# Reshaping an antibody Fv against olivetolic acid cyclase

The target, olivetolic acid cyclase f from Cannabis sativa: MAVKHLIILKFKDEITEAQKEEFFKTYVNLVNIIPAMKDVYWGKDVTQKNKEEGYTHIVEVTFESVETIQDYIIHPAHVGFGDVYRSFWEKLLIFDYTPRK

The starting Fv: VH: EVQLQESGPSLVKPSQTLSLTCSVTGDSITNRRWSWIRKFPGNKLEYMGYITSEGLTAYHPSLKSRISITRDTSKNQHYLQLSSVTTEDTATYYCANGDGDYWGEGTLVTVSA VL: DIVLTQSPATLSVTPGDSVSLSCRASQSIKQGLHWYQQKSHESPRLLIKYASESISGIPSRFSGSGSGTDFTLSINSVETEDFGMYFCQQLYTSATTFGGGTKLEIK

In silico complex, binder last:
């Protein structure tokens, strides 16, 4: 069963637009390194209906199953990404779901 | 600057447990992933395993039954234990940070009766 | 396990030559490949990450290319300090592996 992994995030105030671009470019490139990752998209909140919550950006990754998310979590490239970039975000909201119609 | 140094015995008998220490200066071991790698006679490298910034471990499947990587954050050290050694475990053992930007000097461990 | 085959096993060159070292993977690893240098009596040094990404502090004469199964480390104008062993490592799977190495030596 395919699973969508959503990451909704707020960057710390000191993080520049160039640093945000580096963050997403580096994250998206993980699809070329980590076998479990399929289809990566990201974007900025365009309607800002929940502006007071502070979240500004979303990432969406497709996995073949919940089990392959565990392979991604421990993968050296994902761990290395976290080691470099966890200081960029103030908070994250993570939601994993199986799409239904 | 980050510096790593391995320490431990240079000679271990077959069937014993090999125990090595990696001492880290210039960074906290809770900030990144730390790895153990070994180099066999004949220039073959083997990635043994790592411990993450959160303390999770991952091991090469061929070693999983014999290997343990642990840490002491108060001493800023991480440790390798390899049980039931044989002469095939004779190698130079290295500790390294995450992507391998910094390596220790390596320590030769000989397994011999 | 993913097998990495490095060729040639030994490459003899004169300082100033430009050379290419090959690493071939037994299956596609996309861009999940690192290159290391190890000189005699020294620890390995990371040269290139993820097939082609440069590393701060590594001379620009080193470059990496390739994707999938075929990867190349290029050294423009070899210097005397470059002689030693070169290893590739795949990080595509969590059971990461190294190639057997290429020895770069003076002719």
């Amino acid at each position: 069963m395919a699973v969508k992994h959503l990451i909704i995030l707020k960057f710390k105030d000191e993080i520049t637009e160039a640093q945000k671009e580096e963050f997403f470019k580096t994250y998206v490139n993980l699809v070329n390194i980590i076998p479990a990752m399929k289809d990566v998209y990201w974007g900025k909140d365009v309607t800002q209906k929940n502006k007071e919550e502070g979240y500004t950006h979303i990432v969406e990754v497709t996995f073949e199953s919940v089990e392959t998310i565990q392979d991604y979590i421990i993968h050296p490239a994902h761990v290395g990404f976290g080691d470099v970039y966890r200081s960029f975000w103030e908070k994250l909201l993570i939601f994993d779901y199986t799409p239904r119609k | 600057e980050v510096q790593l140094q391995e320490s431990g015995p240079s000679l271990v008998k077959p069937s014993q447990t090999l125990s090595l220490t990696c001492s880290v200066t210039g960074d906290s071991i809770t900030n990144r992933r730390w790895s153990w790698i070994r180099k066999f006679p004949g220039n073959k490298l083997e990635y043994m395993g790592y411990i993450t910034s959160e303390g999770l471990t991952a091991y090469h499947p061929s070693l999983k039954s014999r290997i343990s990587i642990t840490r002491d954050t108060s001493k800023n050290q991480h440790y390798l234990q390899l049980s039931s050694v044989t002469t095939e475990d004779t190698a130079t053992y290295y500790c390294a940070n995450g992507d391998g930007d910094y390596w220790g000097e390596g320590t030769l461990v000989t397994v011999s009766a | 396990d993913i097998v990495l085959t490095q060729s040639p096993a030994t490459l003899s060159v004169t300082p100033g030559d430009s050379v290419s070292l090959s690493c071939r993977a037994s299956q596609s690893i996309k861009q999940g490949l690192h290159w290391y240098q190890q000189k005699s009596h020294e620890s390995p040094r990371l040269l290139i990450k993820y097939a082609s990404e440069s590393i701060s502090g590594i001379p620009s004469r080193f470059s990496g290319s390739g994707s999938g199964t075929d990867f190349t480390l290029s050294i423009n104008s070899v210097e005397t300090e470059d002689f030693g062993m070169y290893f590739c490592q795949q990080l595509y799977t969590s059971a990461t592996t190294f190639g057997g190495g290429t020895k770069l030596e003076i002719k």

The site was largely helical. One part ran from target Asn32 and Ile33 into a loop at Pro35. The other presented Ile74, His75, Pro76, Ala77, Val79 and Gly80, followed by the charged Asp83 and Arg86. The light chain initially covered the first part, plus His75 and Ala77, while the heavy chain lay along the second.

All structures and binding effects here were computed, and none was tested experimentally. Numbering is sequential along each chain, and binder residues are labelled heavy or light. Each design was built on, and compared with, the best so far, the incumbent.

## Design 1

With light Gly32 to Ala, predicted affinity increased. The glycine in CDR-L1 had only grazed target Asn32 and Ile33, whereas alanine packed against Ile33. Its methyl group probably filled a small gap beside that hydrophobic side chain. This became the incumbent.

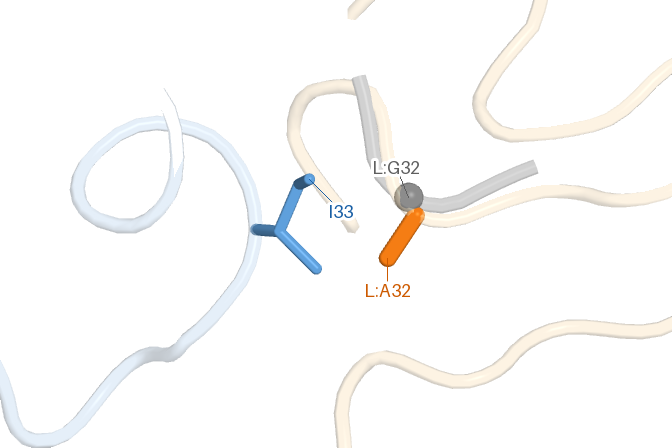
Light Gly32 to Ala beside target Ile33, with the old side chain gray, the new one orange and target residues blue. Dashes in these pictures mark polar contacts in a single prediction; some don't hold up in repeat predictions, and the text doesn't count them.

## Design 2

Heavy Arg33 to Tyr strengthened modelled binding. In CDR-H1, the arginine had rested on target Pro76 and Val79, with a backbone hydrogen bond to Asp83. Tyrosine kept all this and also covered Gly80. A glycine leaves a helix surface open, which probably suited a flat ring better than a flexible, charged chain. The replacement was carried forward.

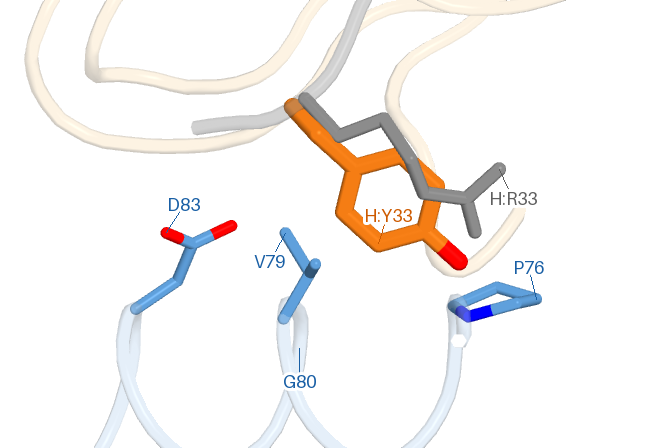
Heavy Arg33 to Tyr with target Pro76, Val79, Gly80 and Asp83.

## Design 3

Introducing heavy Tyr33 to Ile brought a large decline in predicted binding. No reliable pose emerged to show what became of the contacts. Since arginine and tyrosine had both spanned target Pro76 and Val79, the shorter, β-branched isoleucine may have had the wrong reach or shape despite being hydrophobic. Tyrosine stayed.

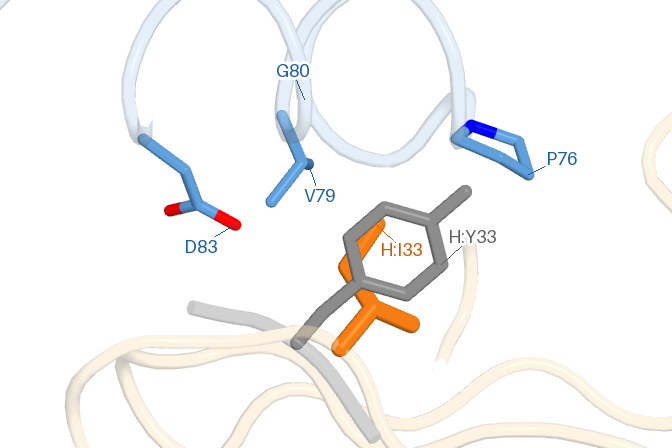
Heavy Tyr33 to Ile with target Pro76, Val79, Gly80 and Asp83.

## Design 4

The heavy Asn31 to Arg variant kept roughly the incumbent's predicted affinity. Both residues hydrogen-bonded to target Arg86 through their backbone, which would explain why the side chain mattered little. It was not adopted.

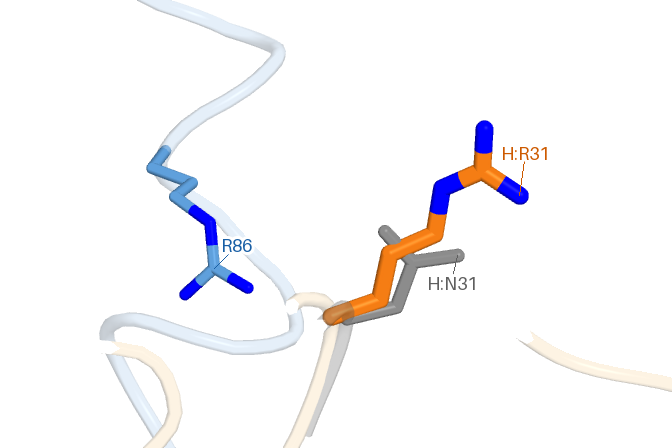
Heavy Asn31 to Arg beside target Arg86.

## Design 5

Heavy Ala58 to Ile left the Fv binding more tightly in the model. The alanine in CDR-H2 had made no consistent target contact, but isoleucine reached target Ile74. Pairing these aliphatic side chains plausibly buried more nonpolar surface. This became the incumbent.

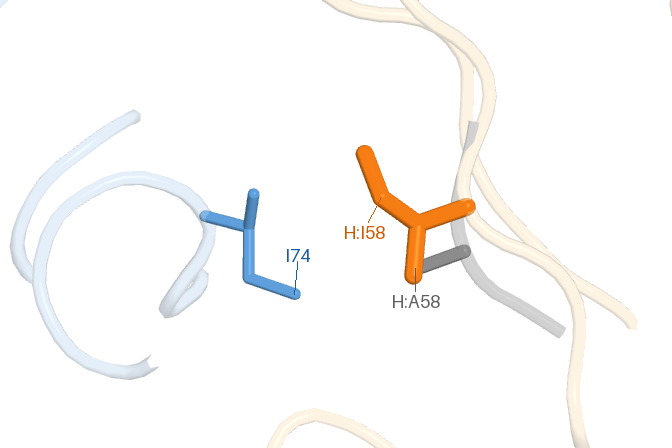
Heavy Ala58 to Ile beside target Ile74.

## Design 6

With heavy Ser53 to Phe, light Thr93 to Arg and light Ser94 to His, predicted affinity stayed about level. Heavy Ser53, by then only brushing target Asp83 and Arg86, gave way to a ring lying against Arg86. In CDR-L3, light Arg93 exchanged a marginal contact with target His75 for packing on Pro35, while light His94 lost the serine's faint touch on Ile74 and Pro76. Gains and losses may have cancelled, and none of these replacements was kept.

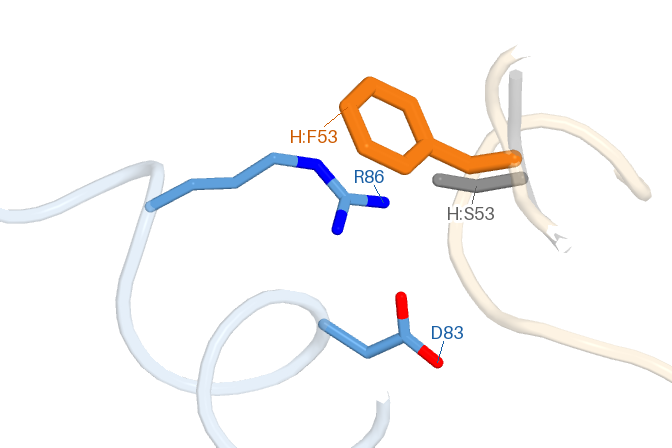
Heavy Ser53 to Phe with target Asp83 and Arg86.

## Design 7

Light Ser52 to Lys left modelled binding essentially as it was. Neither residue at this CDR-L2 position engaged the target consistently, so the added charge apparently had no partner. The incumbent stood.

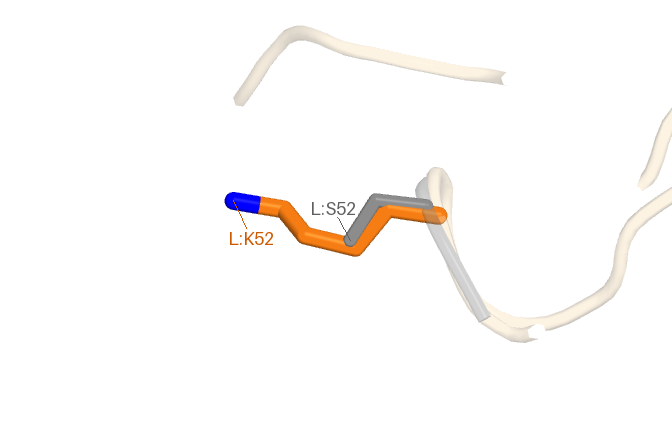
Light Ser52 to Lys, with no target residue near enough to draw.

## Design 8

Introducing heavy Thr30 to Gln, heavy Tyr50 to Thr and light Tyr92 to Ile produced a steep fall in predicted binding, with no trustworthy pose. In the incumbent, heavy Thr30 made a backbone hydrogen bond to target Arg86. Heavy Tyr50 hydrogen-bonded to the backbone of target Ile74 and lay against Pro76, while light Tyr92 covered Pro35 and bonded through its backbone to His75. Aromatic rings pack well on prolines, so removing both was a plausible cause, though no replacement could be blamed individually. The design was discarded.

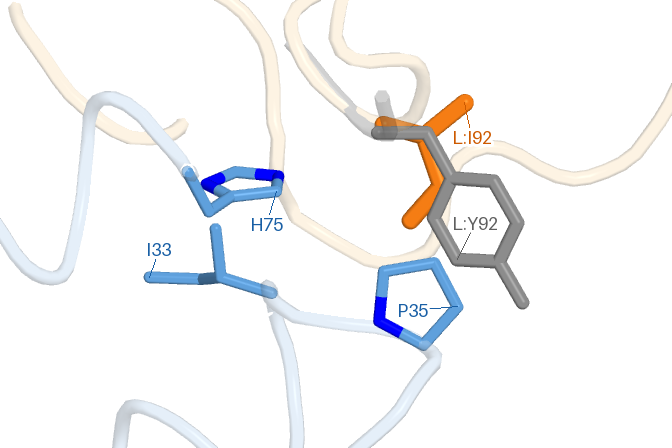
Light Tyr92 to Ile with target Ile33, Pro35 and His75.

## Design 9

The variant with heavy Tyr50 to Lys, heavy Ser53 to Ile and light Tyr92 to Ile lost much of its predicted affinity and could not be placed reliably. Heavy Ser53 had been marginal, so suspicion fell again on the tyrosines. Lysine is long and can donate hydrogen bonds, but offers target Pro76 no flat face. The incumbent remained.

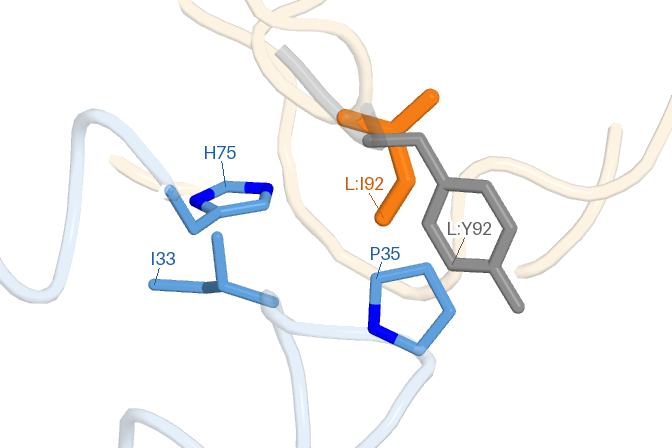
Light Tyr92 to Ile shown with target Ile33, Pro35 and His75.

## Design 10

Heavy Tyr33 to Thr, heavy Tyr50 to Met and light Tyr92 to Val left the Fv binding far less tightly in the model. Heavy Thr33 retained target Val79 and the backbone bond to Asp83, even adding a hydrogen bond there, but gave up Pro76 and Gly80. Heavy Met50 merely grazed target Ile74, losing the hydrogen bond and Pro76. Light Val92 preserved the tyrosine's contacts, which pointed toward the heavy replacements as the likelier cause.

Elsewhere, light Lys30 gained target Pro35, but heavy Thr30 lost Arg86, heavy Arg32 lost Asp83 and light Ala32 lost Ile33. The new contacts apparently could not make up for these losses and the uncovering of Pro76. Nothing was retained.

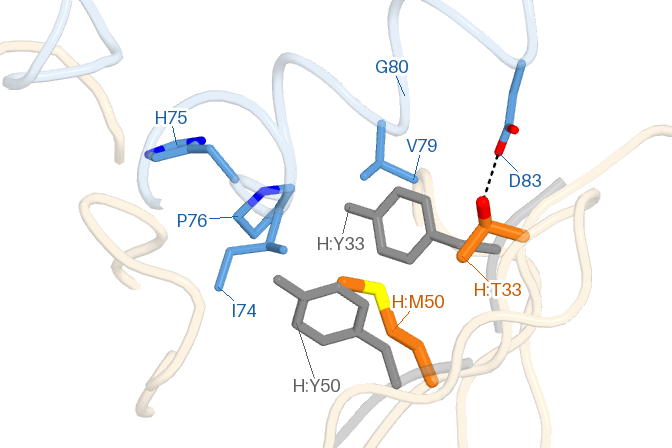
Heavy Tyr33 to Thr and heavy Tyr50 to Met with target Ile74, His75, Pro76, Val79, Gly80 and Asp83.

## Design 11

With heavy Asn31 to Arg, now on the incumbent carrying heavy Ile58, predicted affinity hardly moved. Its backbone bond to target Arg86 persisted, while that of heavy Thr30 disappeared at little apparent cost. The incumbent was unchanged.

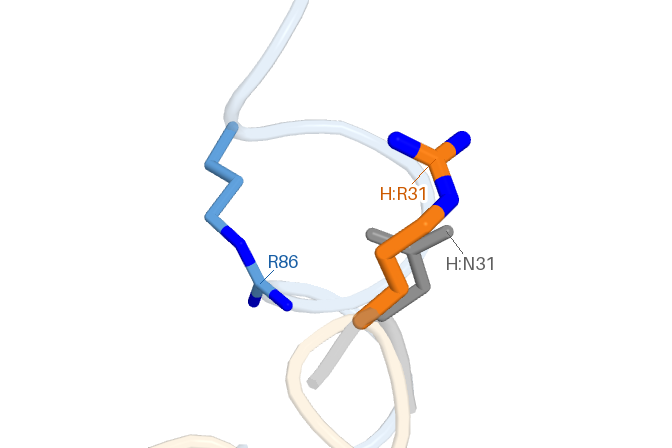
Heavy Asn31 to Arg next to target Arg86.

## Design 12

Light Ile29 to Val made no real difference to modelled binding. The isoleucine in CDR-L1 had lacked any stable target contact, and valine only skimmed target Asn32. Heavy Thr30 again lost its bond to target Arg86, suggesting that bond was dispensable. The valine was not kept.

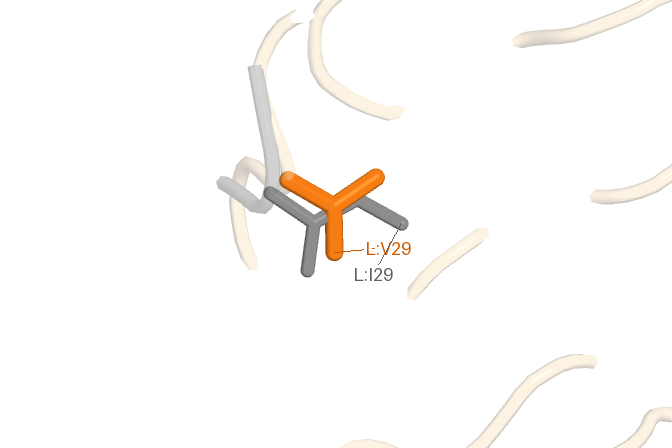
Light Ile29 to Val, with no target residue close enough to show.

## Design 13

Introducing heavy Tyr50 to Ser, heavy Ile58 to Lys and light Tyr92 to Phe gave a large drop in predicted binding and no dependable pose. Phenylalanine preserved a ring for target Pro35, but both heavy residues that had held target Ile74 were now polar and very different in shape. That seemed the likelier problem, although the effects were not separated. The design was dropped.

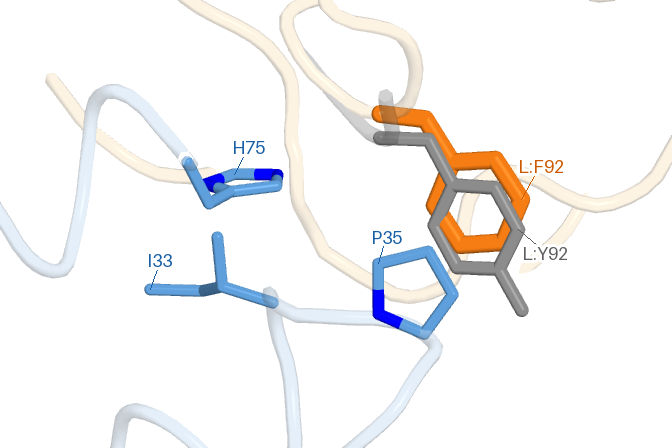
Light Tyr92 to Phe with target Ile33, Pro35 and His75.

## Design 14

The variant with heavy Tyr50 to Leu, heavy Ile58 to Tyr and light Tyr50 to Phe lost predicted affinity sharply, and its pose was unresolved. Light Tyr50 had packed against target Ile33 and Ala77, a role phenylalanine might have filled. Leucine, however, lacked the hydroxyl to bond to the backbone of target Ile74, and a ring at heavy 58 may have crowded that residue. The incumbent stayed.

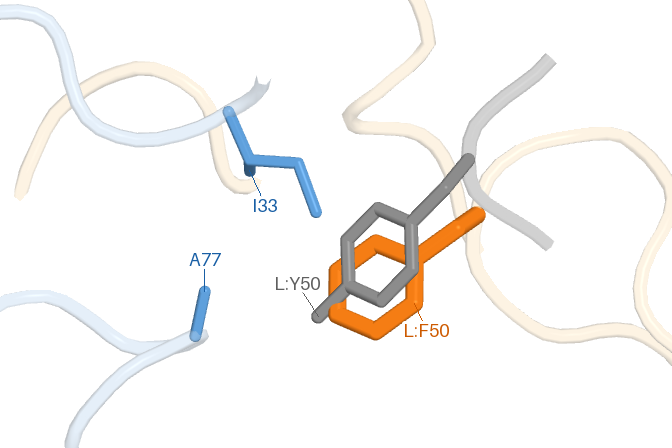
Light Tyr50 to Phe with target Ile33 and Ala77.

## Design 15

Light Gln31 to Tyr left the Fv binding about as tightly in the model. Both residues packed against target Asn32 and shared a backbone-to-backbone hydrogen bond with it, so the ring seemingly added nothing. Glutamine was retained.

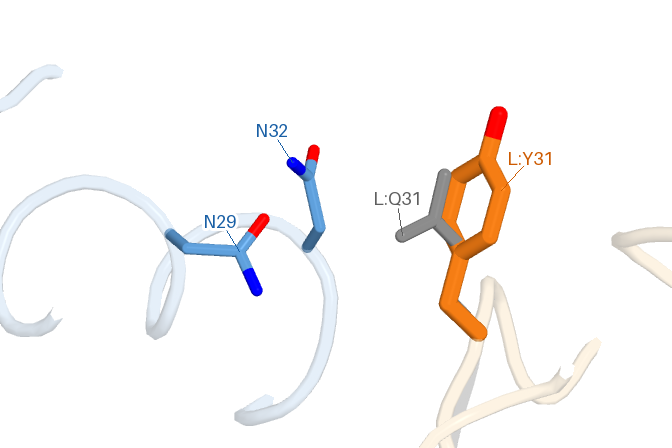
Light Gln31 to Tyr with target Asn29 and Asn32.

## Design 16

With heavy Asn31 to Arg, light Ala95 to Pro and light Thr96 to Leu, predicted affinity rose. Light Leu96 packed against target Pro76, which threonine had scarcely reached. Light Pro95, like the alanine, made no lasting contact, though it may have stiffened CDR-L3. Heavy Arg31 kept the backbone bond to target Arg86, while heavy Ser53 gained a hydrogen bond to Asp83 and heavy Arg32 lost its packing there. As heavy Arg31 alone had been neutral, the light pair probably supplied the gain, but neither was tested separately. All three were kept.

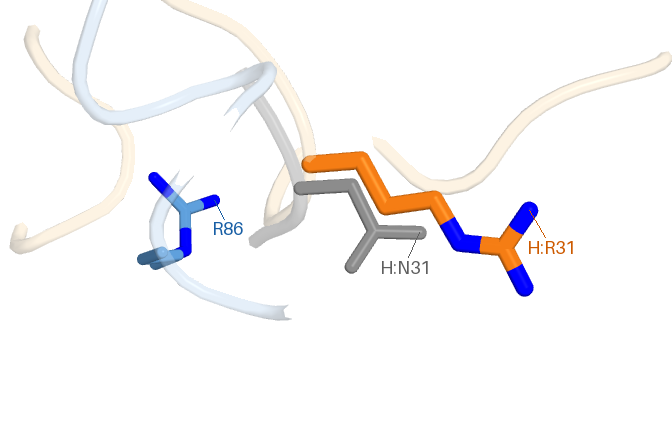
Heavy Asn31 to Arg alongside target Arg86.

## The resulting Fv

Design 16 was the best overall, with a confidently modelled interface and far better predicted binding than the start. It carried heavy Arg31, Tyr33 and Ile58, and light Ala32, Pro95 and Leu96.

Its sequence: VH: EVQLQESGPSLVKPSQTLSLTCSVTGDSITRRYWSWIRKFPGNKLEYMGYITSEGLTIYHPSLKSRISITRDTSKNQHYLQLSSVTTEDTATYYCANGDGDYWGEGTLVTVSA VL: DIVLTQSPATLSVTPGDSVSLSCRASQSIKQALHWYQQKSHESPRLLIKYASESISGIPSRFSGSGSGTDFTLSINSVETEDFGMYFCQQLYTSPLTFGGGTKLEIK

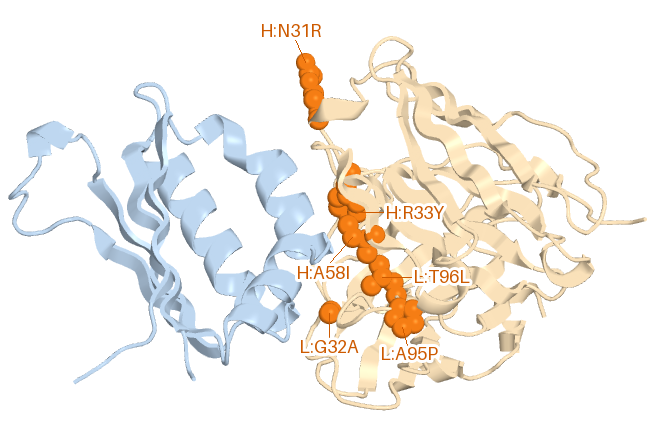
The whole final complex, with the target pale blue, the binder pale orange and side chains that differ from the start as orange spheres.

## What this target wants

The predictions favored close, nonpolar coverage of target Ile74, Pro76, Val79 and Gly80. That meant a tyrosine ring at heavy 33, an aliphatic isoleucine at heavy 58 and probably leucine at light 96. They also favored keeping heavy Tyr50, which combined packing with a hydrogen bond to the target backbone. Every design replacing it fared far worse, though always with other replacements present.

On the other side, a small methyl group at light 32 suited target Ile33, alongside light Tyr50. Light Tyr92 covered target Pro35, but the need for its ring was never isolated. Target Asn32, His75, Asp83 and Arg86 were bonded largely through binder backbone, and the side chains tried at heavy 31 and light 31 were interchangeable.

The models argued against short, β-branched residues at heavy 33 and against stripping the rings from target Pro76. Extra charge or bulk at the rim offered no predicted benefit by itself.